Researcher: The target is human Filamin-B, with this sequence: GSSGSSGPESPLQFYVNYPNSGSVSAYGPGLVYGVANKTATFTIVTEDAGEGGLDLAIEGPSKAEISCIDNKDGTCTVTYLPTLPGDYSILVKYNDKHIPGSPFTAKITDDSRRC

The starting design is a 73-residue minibinder: QLFKNFPFAEQFKGIKEMKVEYKYKEDKDNETEILIVFLTLKDGSSVEIRRERSVSKKGDPPKYRDRLTIRRQ

Predicted starting complex, target first:
Amino acid sequence: GSSGSSGPESPLQFYVNYPNSGSVSAYGPGLVYGVANKTATFTIVTEDAGEGGLDLAIEGPSKAEISCIDNKDGTCTVTYLPTLPGDYSILVKYNDKHIPGSPFTAKITDDSRRC
Amino acid sequence: QLFKNFPFAEQFKGIKEMKVEYKYKEDKDNETEILIVFLTLKDGSSVEIRRERSVSKKGDPPKYRDRLTIRRQ
Repeated sequence: GSSGSSGPESPLQFYVNYPNSGSVSAYGPGLVYGVANKTATFTIVTEDAGEGGLDLAIEGPSKAEISCIDNKDGTCTVTYLPTLPGDYSILVKYNDKHIPGSPFTAKITDDSRRC
Repeated sequence: QLFKNFPFAEQFKGIKEMKVEYKYKEDKDNETEILIVFLTLKDGSSVEIRRERSVSKKGDPPKYRDRLTIRRQ
């Protein structure tokens, strides 16, 4: 029911018009969960900050194969490919400072749905 | 293995220089291998790609840390 009533206001923080170009944030499912052997994806919003000083780290039970692609609209799409289930710690820093929510913990589940 | 899954040419344009380093570290709890690729782009930006594999000396499964650092000049 109304338990989602805070959702519209929550997206407003998601859409924040930063008053300057130094603000960086991240969102997307890959910050929270994923499935082993499938790519997990999230987005980093850099706006006019550019990519100076962006630091991405993923620690976990498998290699993550990080890819970061500049979308040329003030965002970057990050993908990673965990091959084992478990908790993956995702650190996102800009200019040596954690962005809001970092470090994130993504829970990667077993790719056993084919079972 | 080093660059097989690294989208090297697709992700970064205008690479002026690339340097690769390998490091090994050991303490009482872990052995860690570190592979670092440093890229210098023609526009002055730099990219560091770092892959770490830590093996516990006792009990714990290996841990991996993959890191990508992008700095504009």

How does it sit on the target?

Modeller: Every structure and every effect on binding here is a computational prediction, not a measurement. The binder's fourth strand pairs with a target strand: binder Tyr64, Asp66, Leu68 and Ile70 make backbone hydrogen bonds with target Gly60, Ile58, Leu56 and Leu54, respectively. Between them, binder Arg65 and Arg67 form salt bridges with target Glu59 and Asp55. From the first helix, binder Gln11 hydrogen-bonds to the backbone of target Cys68.

Researcher: What do the binder replacements N5I+K63Y+I70L+R72H do?

Modeller: They are expected to hurt. Binder Leu70 keeps isoleucine's backbone bond and its contact with target Cys68, and adds packing against target Leu54. Binder positions 63 and 72 still only graze the target, and position 5 stays clear of it, so the contacts don't explain the loss.

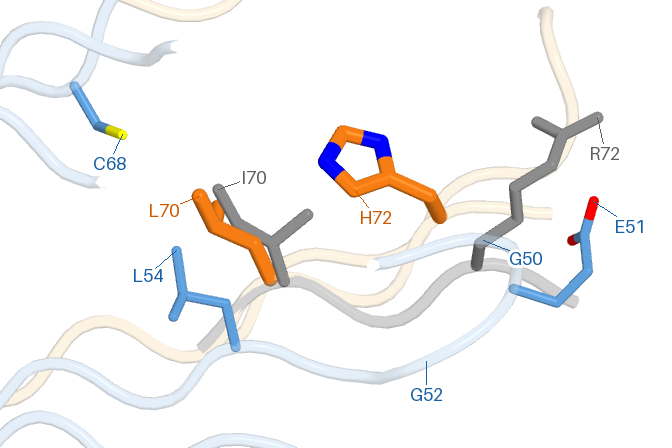
I70L+R72H near target Gly50, Glu51, Gly52, Leu54 and Cys68, with old side chains gray, new ones orange and target residues blue. Throughout, dashed lines are the polar contacts of just the one model drawn; the text counts only contacts that most of the models share.

Researcher: What about L68Y?

Modeller: That is expected to hurt. Binder Leu68 lies against target Leu56 and Ile66. Tyrosine keeps the strand pairing but shifts its packing from target Leu56 to Cys68, while binder Gln11 and Asp66 lose hydrogen bonds to the target backbone at Cys68 and Glu65. The ring is probably too bulky for this hydrophobic patch.

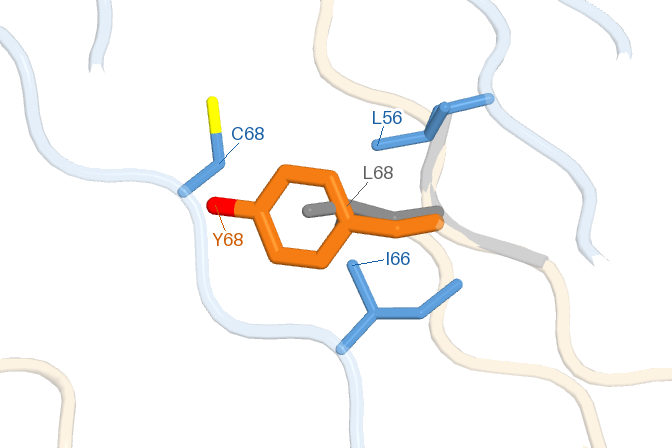
L68Y beside target Leu56, Ile66 and Cys68.

Researcher: And P7T+D66W?

Modeller: The pair is predicted to hurt. Binder Asp66 hydrogen-bonds to the target loop's backbone at Ala64 and Glu65. Tryptophan rests against that loop without those bonds, suggesting that a small polar group suits it better. Binder position 7, in the helix, has no lasting contact either way, but could contribute.

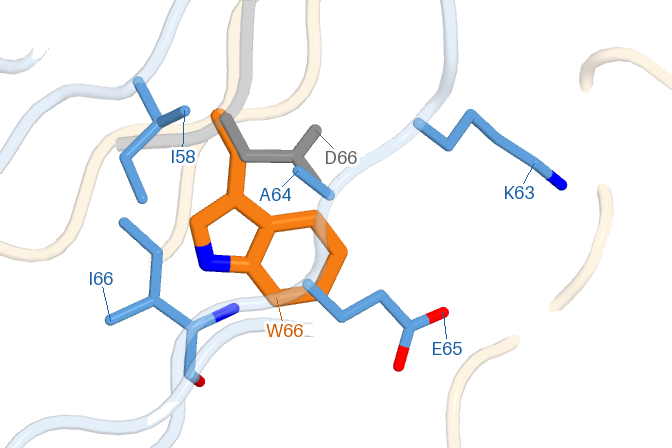
D66W with target Ile58, Lys63, Ala64, Glu65 and Ile66.

Researcher: How does K13P fare?

Modeller: Little change is expected. This binder loop position stays off the target as lysine or proline, and the starting design remains the running best.

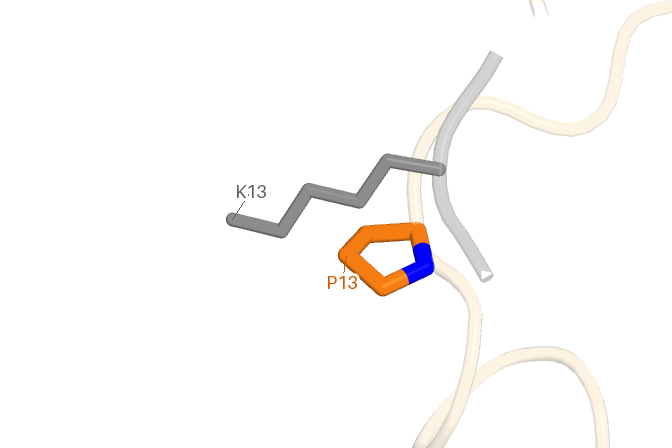
K13P, with no target residue near enough to draw.

Researcher: What comes of Y64F+R72A?

Modeller: Predicted binding is about the same, so neither is kept. Like tyrosine, binder Phe64 lies against target Pro61, Ser62 and Lys63, suggesting that the hydroxyl is dispensable. Binder loop position 72 only brushes the target with either side chain.

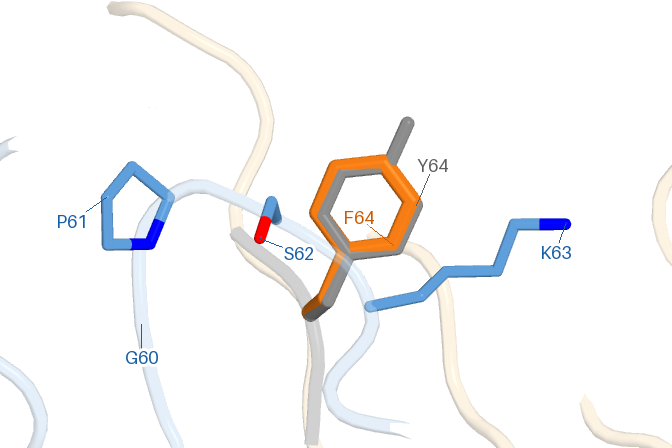
Y64F beside target Gly60, Pro61, Ser62 and Lys63.

Researcher: And N5D+K63P+Y64A+I70P?

Modeller: This variant is expected to hurt badly. It cannot be placed reliably on the target, so its contacts are unknown. Proline lacks a backbone amide hydrogen, so at binder positions 63 and 70 it plausibly disrupts the pairing strand. Binder Ala64 also lacks the ring that covered the target loop, and the effects cannot be separated.

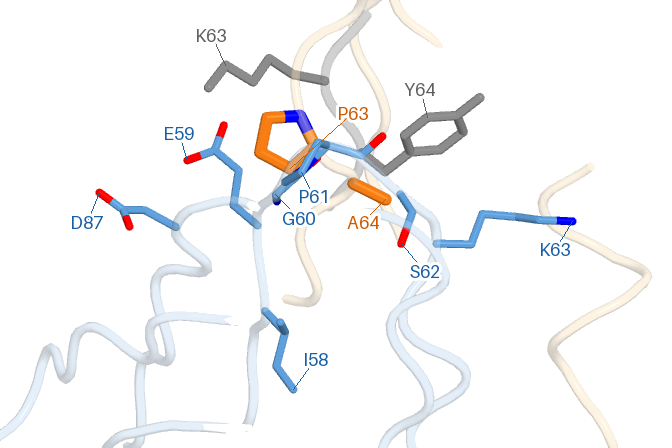
Y64A+K63P, with the variant laid onto the earlier design's pose, near target Ile58 through Lys63 and Asp87.

Researcher: What does F8E do?

Modeller: It is expected to help, and this variant becomes the running best. In the binder's helix, Phe8 makes no lasting contact, whereas Glu8 rests against target Glu65. Both glutamates are acidic, so attraction between them is no explanation. A flexible polar side chain may simply let the helix settle better.

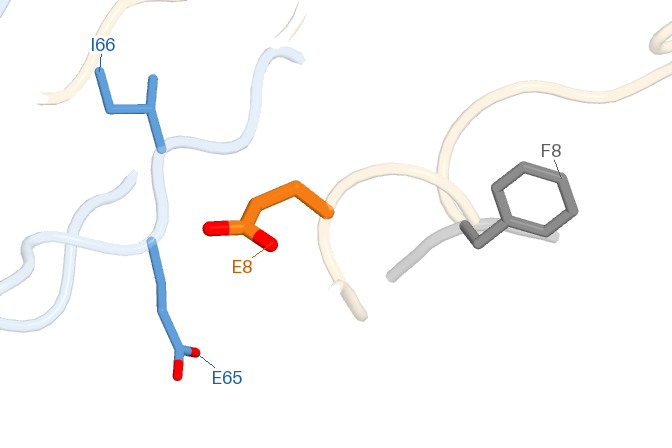
F8E near target Glu65 and Ile66, with the old binder laid onto the new pose.

Researcher: With that carried forward, what about L2P+K25R+K63I+T69V?

Modeller: Together they are predicted to help, and all join the running best. Binder Ile63 lies against target Glu59, as lysine does, and binder Val69 trades threonine's hydrogen bond to target Asp55 for packing. Binder positions 2 and 25 stay off the interface. Isoleucine favors strands and might steady this one, but no single replacement can take the credit.

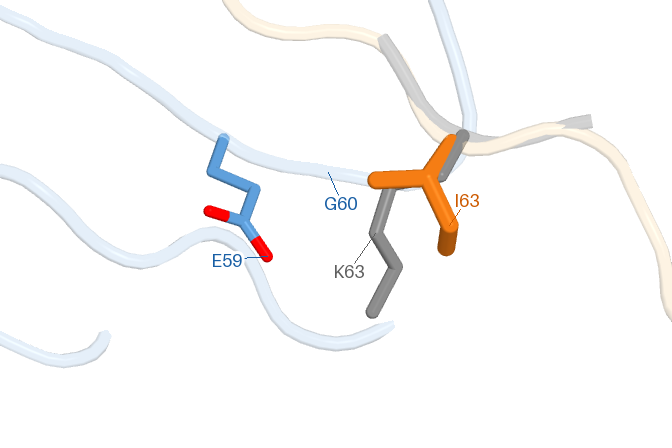
K63I beside target Glu59 and Gly60.

Researcher: How about E8L+Q11H+I63M+Y64V?

Modeller: Expect that to hurt a great deal. Binder Gln11 hydrogen-bonds to target Ser67 and the Cys68 backbone, while histidine only skims Ser67. Binder Val64 loses the ring's contact with target Pro61, and binder Arg65 loses its salt bridge. New contacts, including binder Leu8 with target Ser67 and binder Met63 with target Gly60, apparently don't compensate.

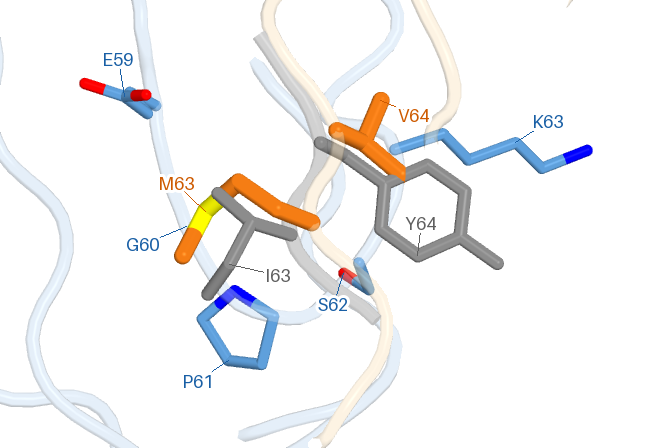
Y64V+I63M beside target Glu59 through Lys63.

Researcher: And Q11I+L68M?

Modeller: These are also expected to hurt severely. Binder Ile11 cannot make glutamine's side-chain hydrogen bonds and loses touch with the target. Binder Met68 keeps packing against target Ile66 but not Leu56. Binder Glu8's contact with target Glu65 and binder Arg65's salt bridge also go. Either replacement, or both, could be responsible.

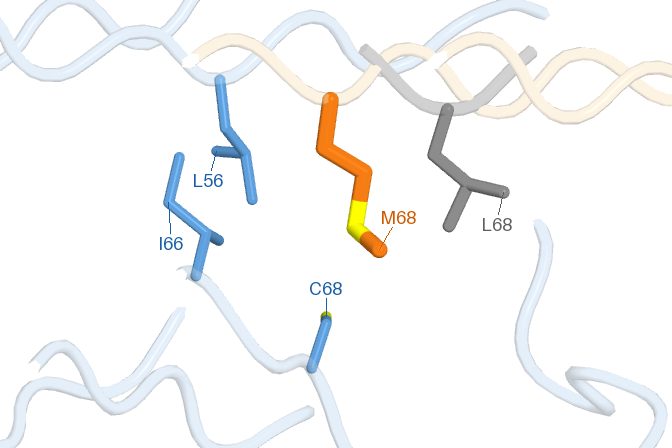
L68M near target Leu56, Ile66 and Cys68, with the old binder laid onto the new pose.

Researcher: What happens with L68F+R71Q?

Modeller: The prediction is that they hurt. Binder Phe68 keeps leucine's contacts and reaches target Cys68, binder Gln71 settles against target Gly53, and the backbone pairing extends to target Gly52. However, binder Gln11 loses its bond to target Cys68, and binder Glu8 leaves target Glu65. As with tyrosine, a ring here may crowd the helix away.

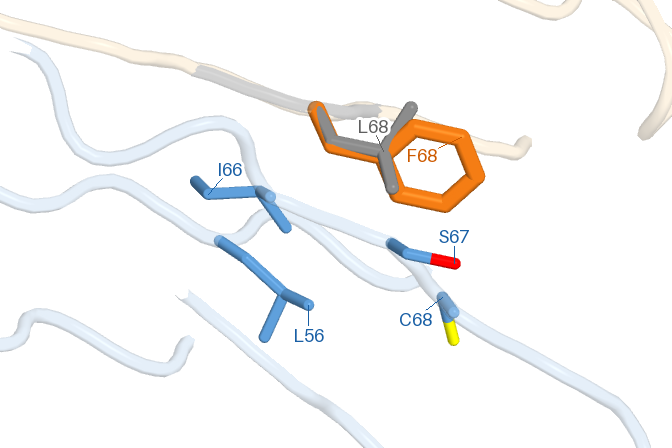
L68F with target Leu56, Ile66, Ser67 and Cys68.

Researcher: What about E8F+E31G+I70F+R71I?

Modeller: That combination is expected to hurt. Binder Phe70 and Ile71 make much the same contacts as their predecessors, and position 31 makes none. Restoring binder Phe8 gives up packing against target Glu65 and Ile66. That fits the earlier preference for glutamate, though polar contacts rearrange elsewhere and the cause isn't isolated.

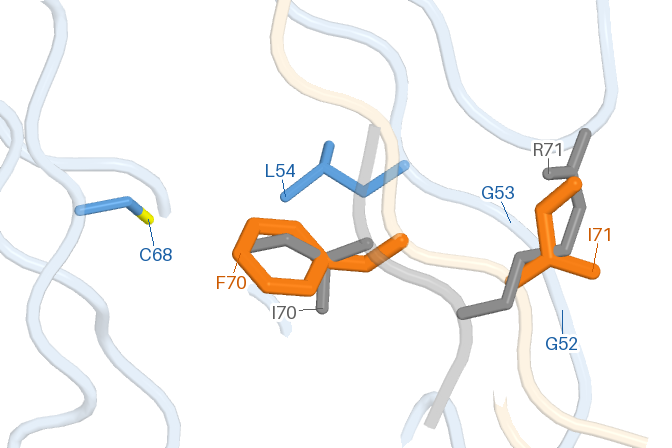
I70F+R71I near target Gly52, Gly53, Leu54 and Cys68.

Researcher: And P7S?

Modeller: It should make little difference, and the running best stays as it is. Proline and serine at this binder helix position both just graze target Glu65.

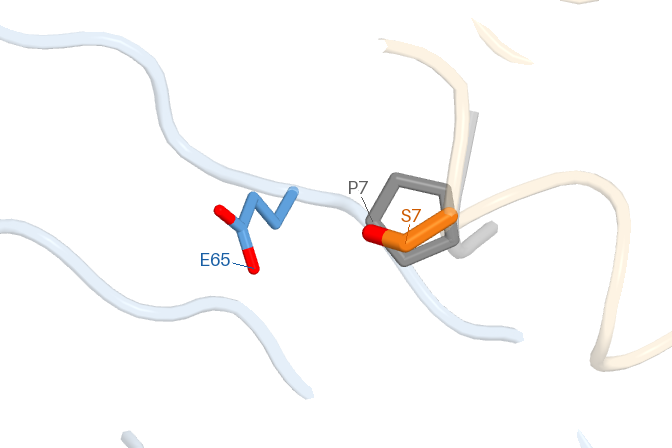
P7S near target Glu65.

Researcher: What does V69T do?

Modeller: This reversal is expected to be neutral, so binder Val69 stays. Threonine regains the hydrogen bond to target Asp55 in place of valine's packing. Either seems adequate, suggesting that the earlier gain owes more to the replacements accompanying T69V.

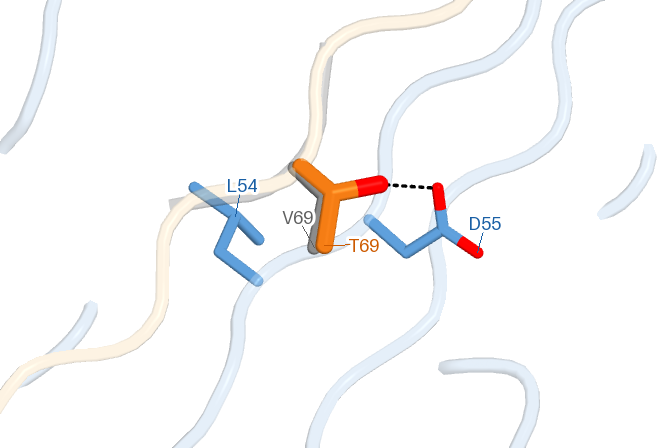
V69T beside target Leu54 and Asp55.

Researcher: How does P7S+V20R fare?

Modeller: The pair is expected to help, and both enter the running best. Since P7S alone is neutral, V20R seems to matter, by itself or with the serine. Neither binder Ser7 nor Arg20, in the first strand, makes a lasting target contact. Binder Arg51 gains packing against target Lys63, so the effect may be indirect, but its mechanism is unclear.

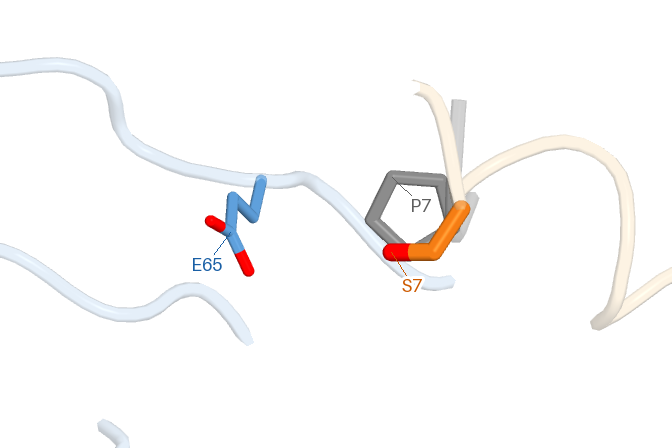
P7S shown with target Glu65.

Researcher: And N5S+P62L+Y64H+V69K?

Modeller: They are predicted to hurt. Binder His64 keeps the backbone bond but loses tyrosine's contact with target Pro61. Binder Lys69 lies against target Asp55 without forming a salt bridge, and binder loop positions 5 and 62 make little or no contact. Binder Leu68 also loses packing with target Leu56, and binder Arg51 with target Lys63, suggesting a looser fit overall.

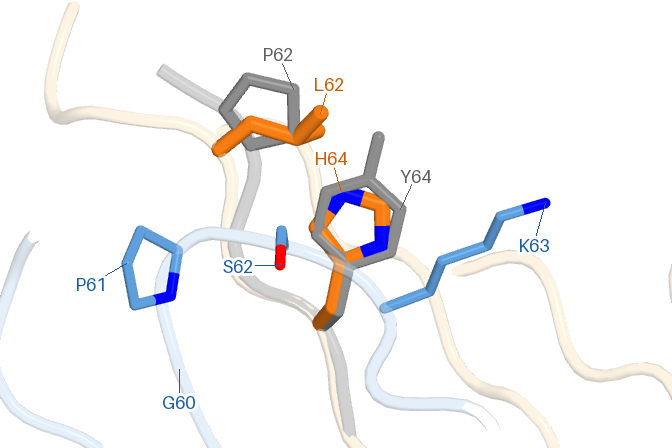
Y64H+P62L near target Gly60, Pro61, Ser62 and Lys63.

Researcher: Which design is best overall?

Modeller: The one carrying L2P+P7S+F8E+V20R+K25R+K63I+T69V: QPFKNFSEAEQFKGIKEMKREYKYREDKDNETEILIVFLTLKDGSSVEIRRERSVSKKGDPPIYRDRLVIRRQ

It is predicted to bind far better than the starting design, and its interface is modelled with confidence.

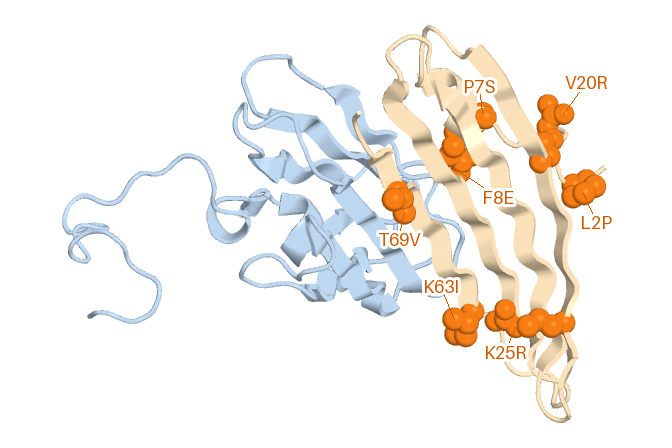
The whole final complex, with the target pale blue, the binder pale orange and side chains that differ from the start as orange spheres.

Researcher: So what does this target want from a binder?

Modeller: The predictions favor a regular strand that pairs with target Leu54 through Gly60, using binder positions 64, 66, 68 and 70. They favor tyrosine or phenylalanine at 64 against target Pro61, aspartate at 66 to bond with the target loop's backbone, leucine at 68 against target Leu56 and Ile66, and isoleucine at 70 against target Cys68. Among these, only position 68 has a replacement tested alone, so the other preferences are less certain.

On the strand's opposite face, the best design keeps binder Arg65 and Arg67 against the acidic target Glu59 and Asp55, with isoleucine at binder position 63. Valine and threonine serve about equally at 69. In the binder's helix, the predictions favor glutamate over phenylalanine at 8, and glutamine at 11 for hydrogen bonds around target Ser67. Positions away from the interface, such as binder Arg20, may also count.

They argue against prolines in the pairing strand, aromatic rings at binder position 68, and combinations that give up the hydrogen bonds of binder Gln11 or Asp66, even when these bring new packing.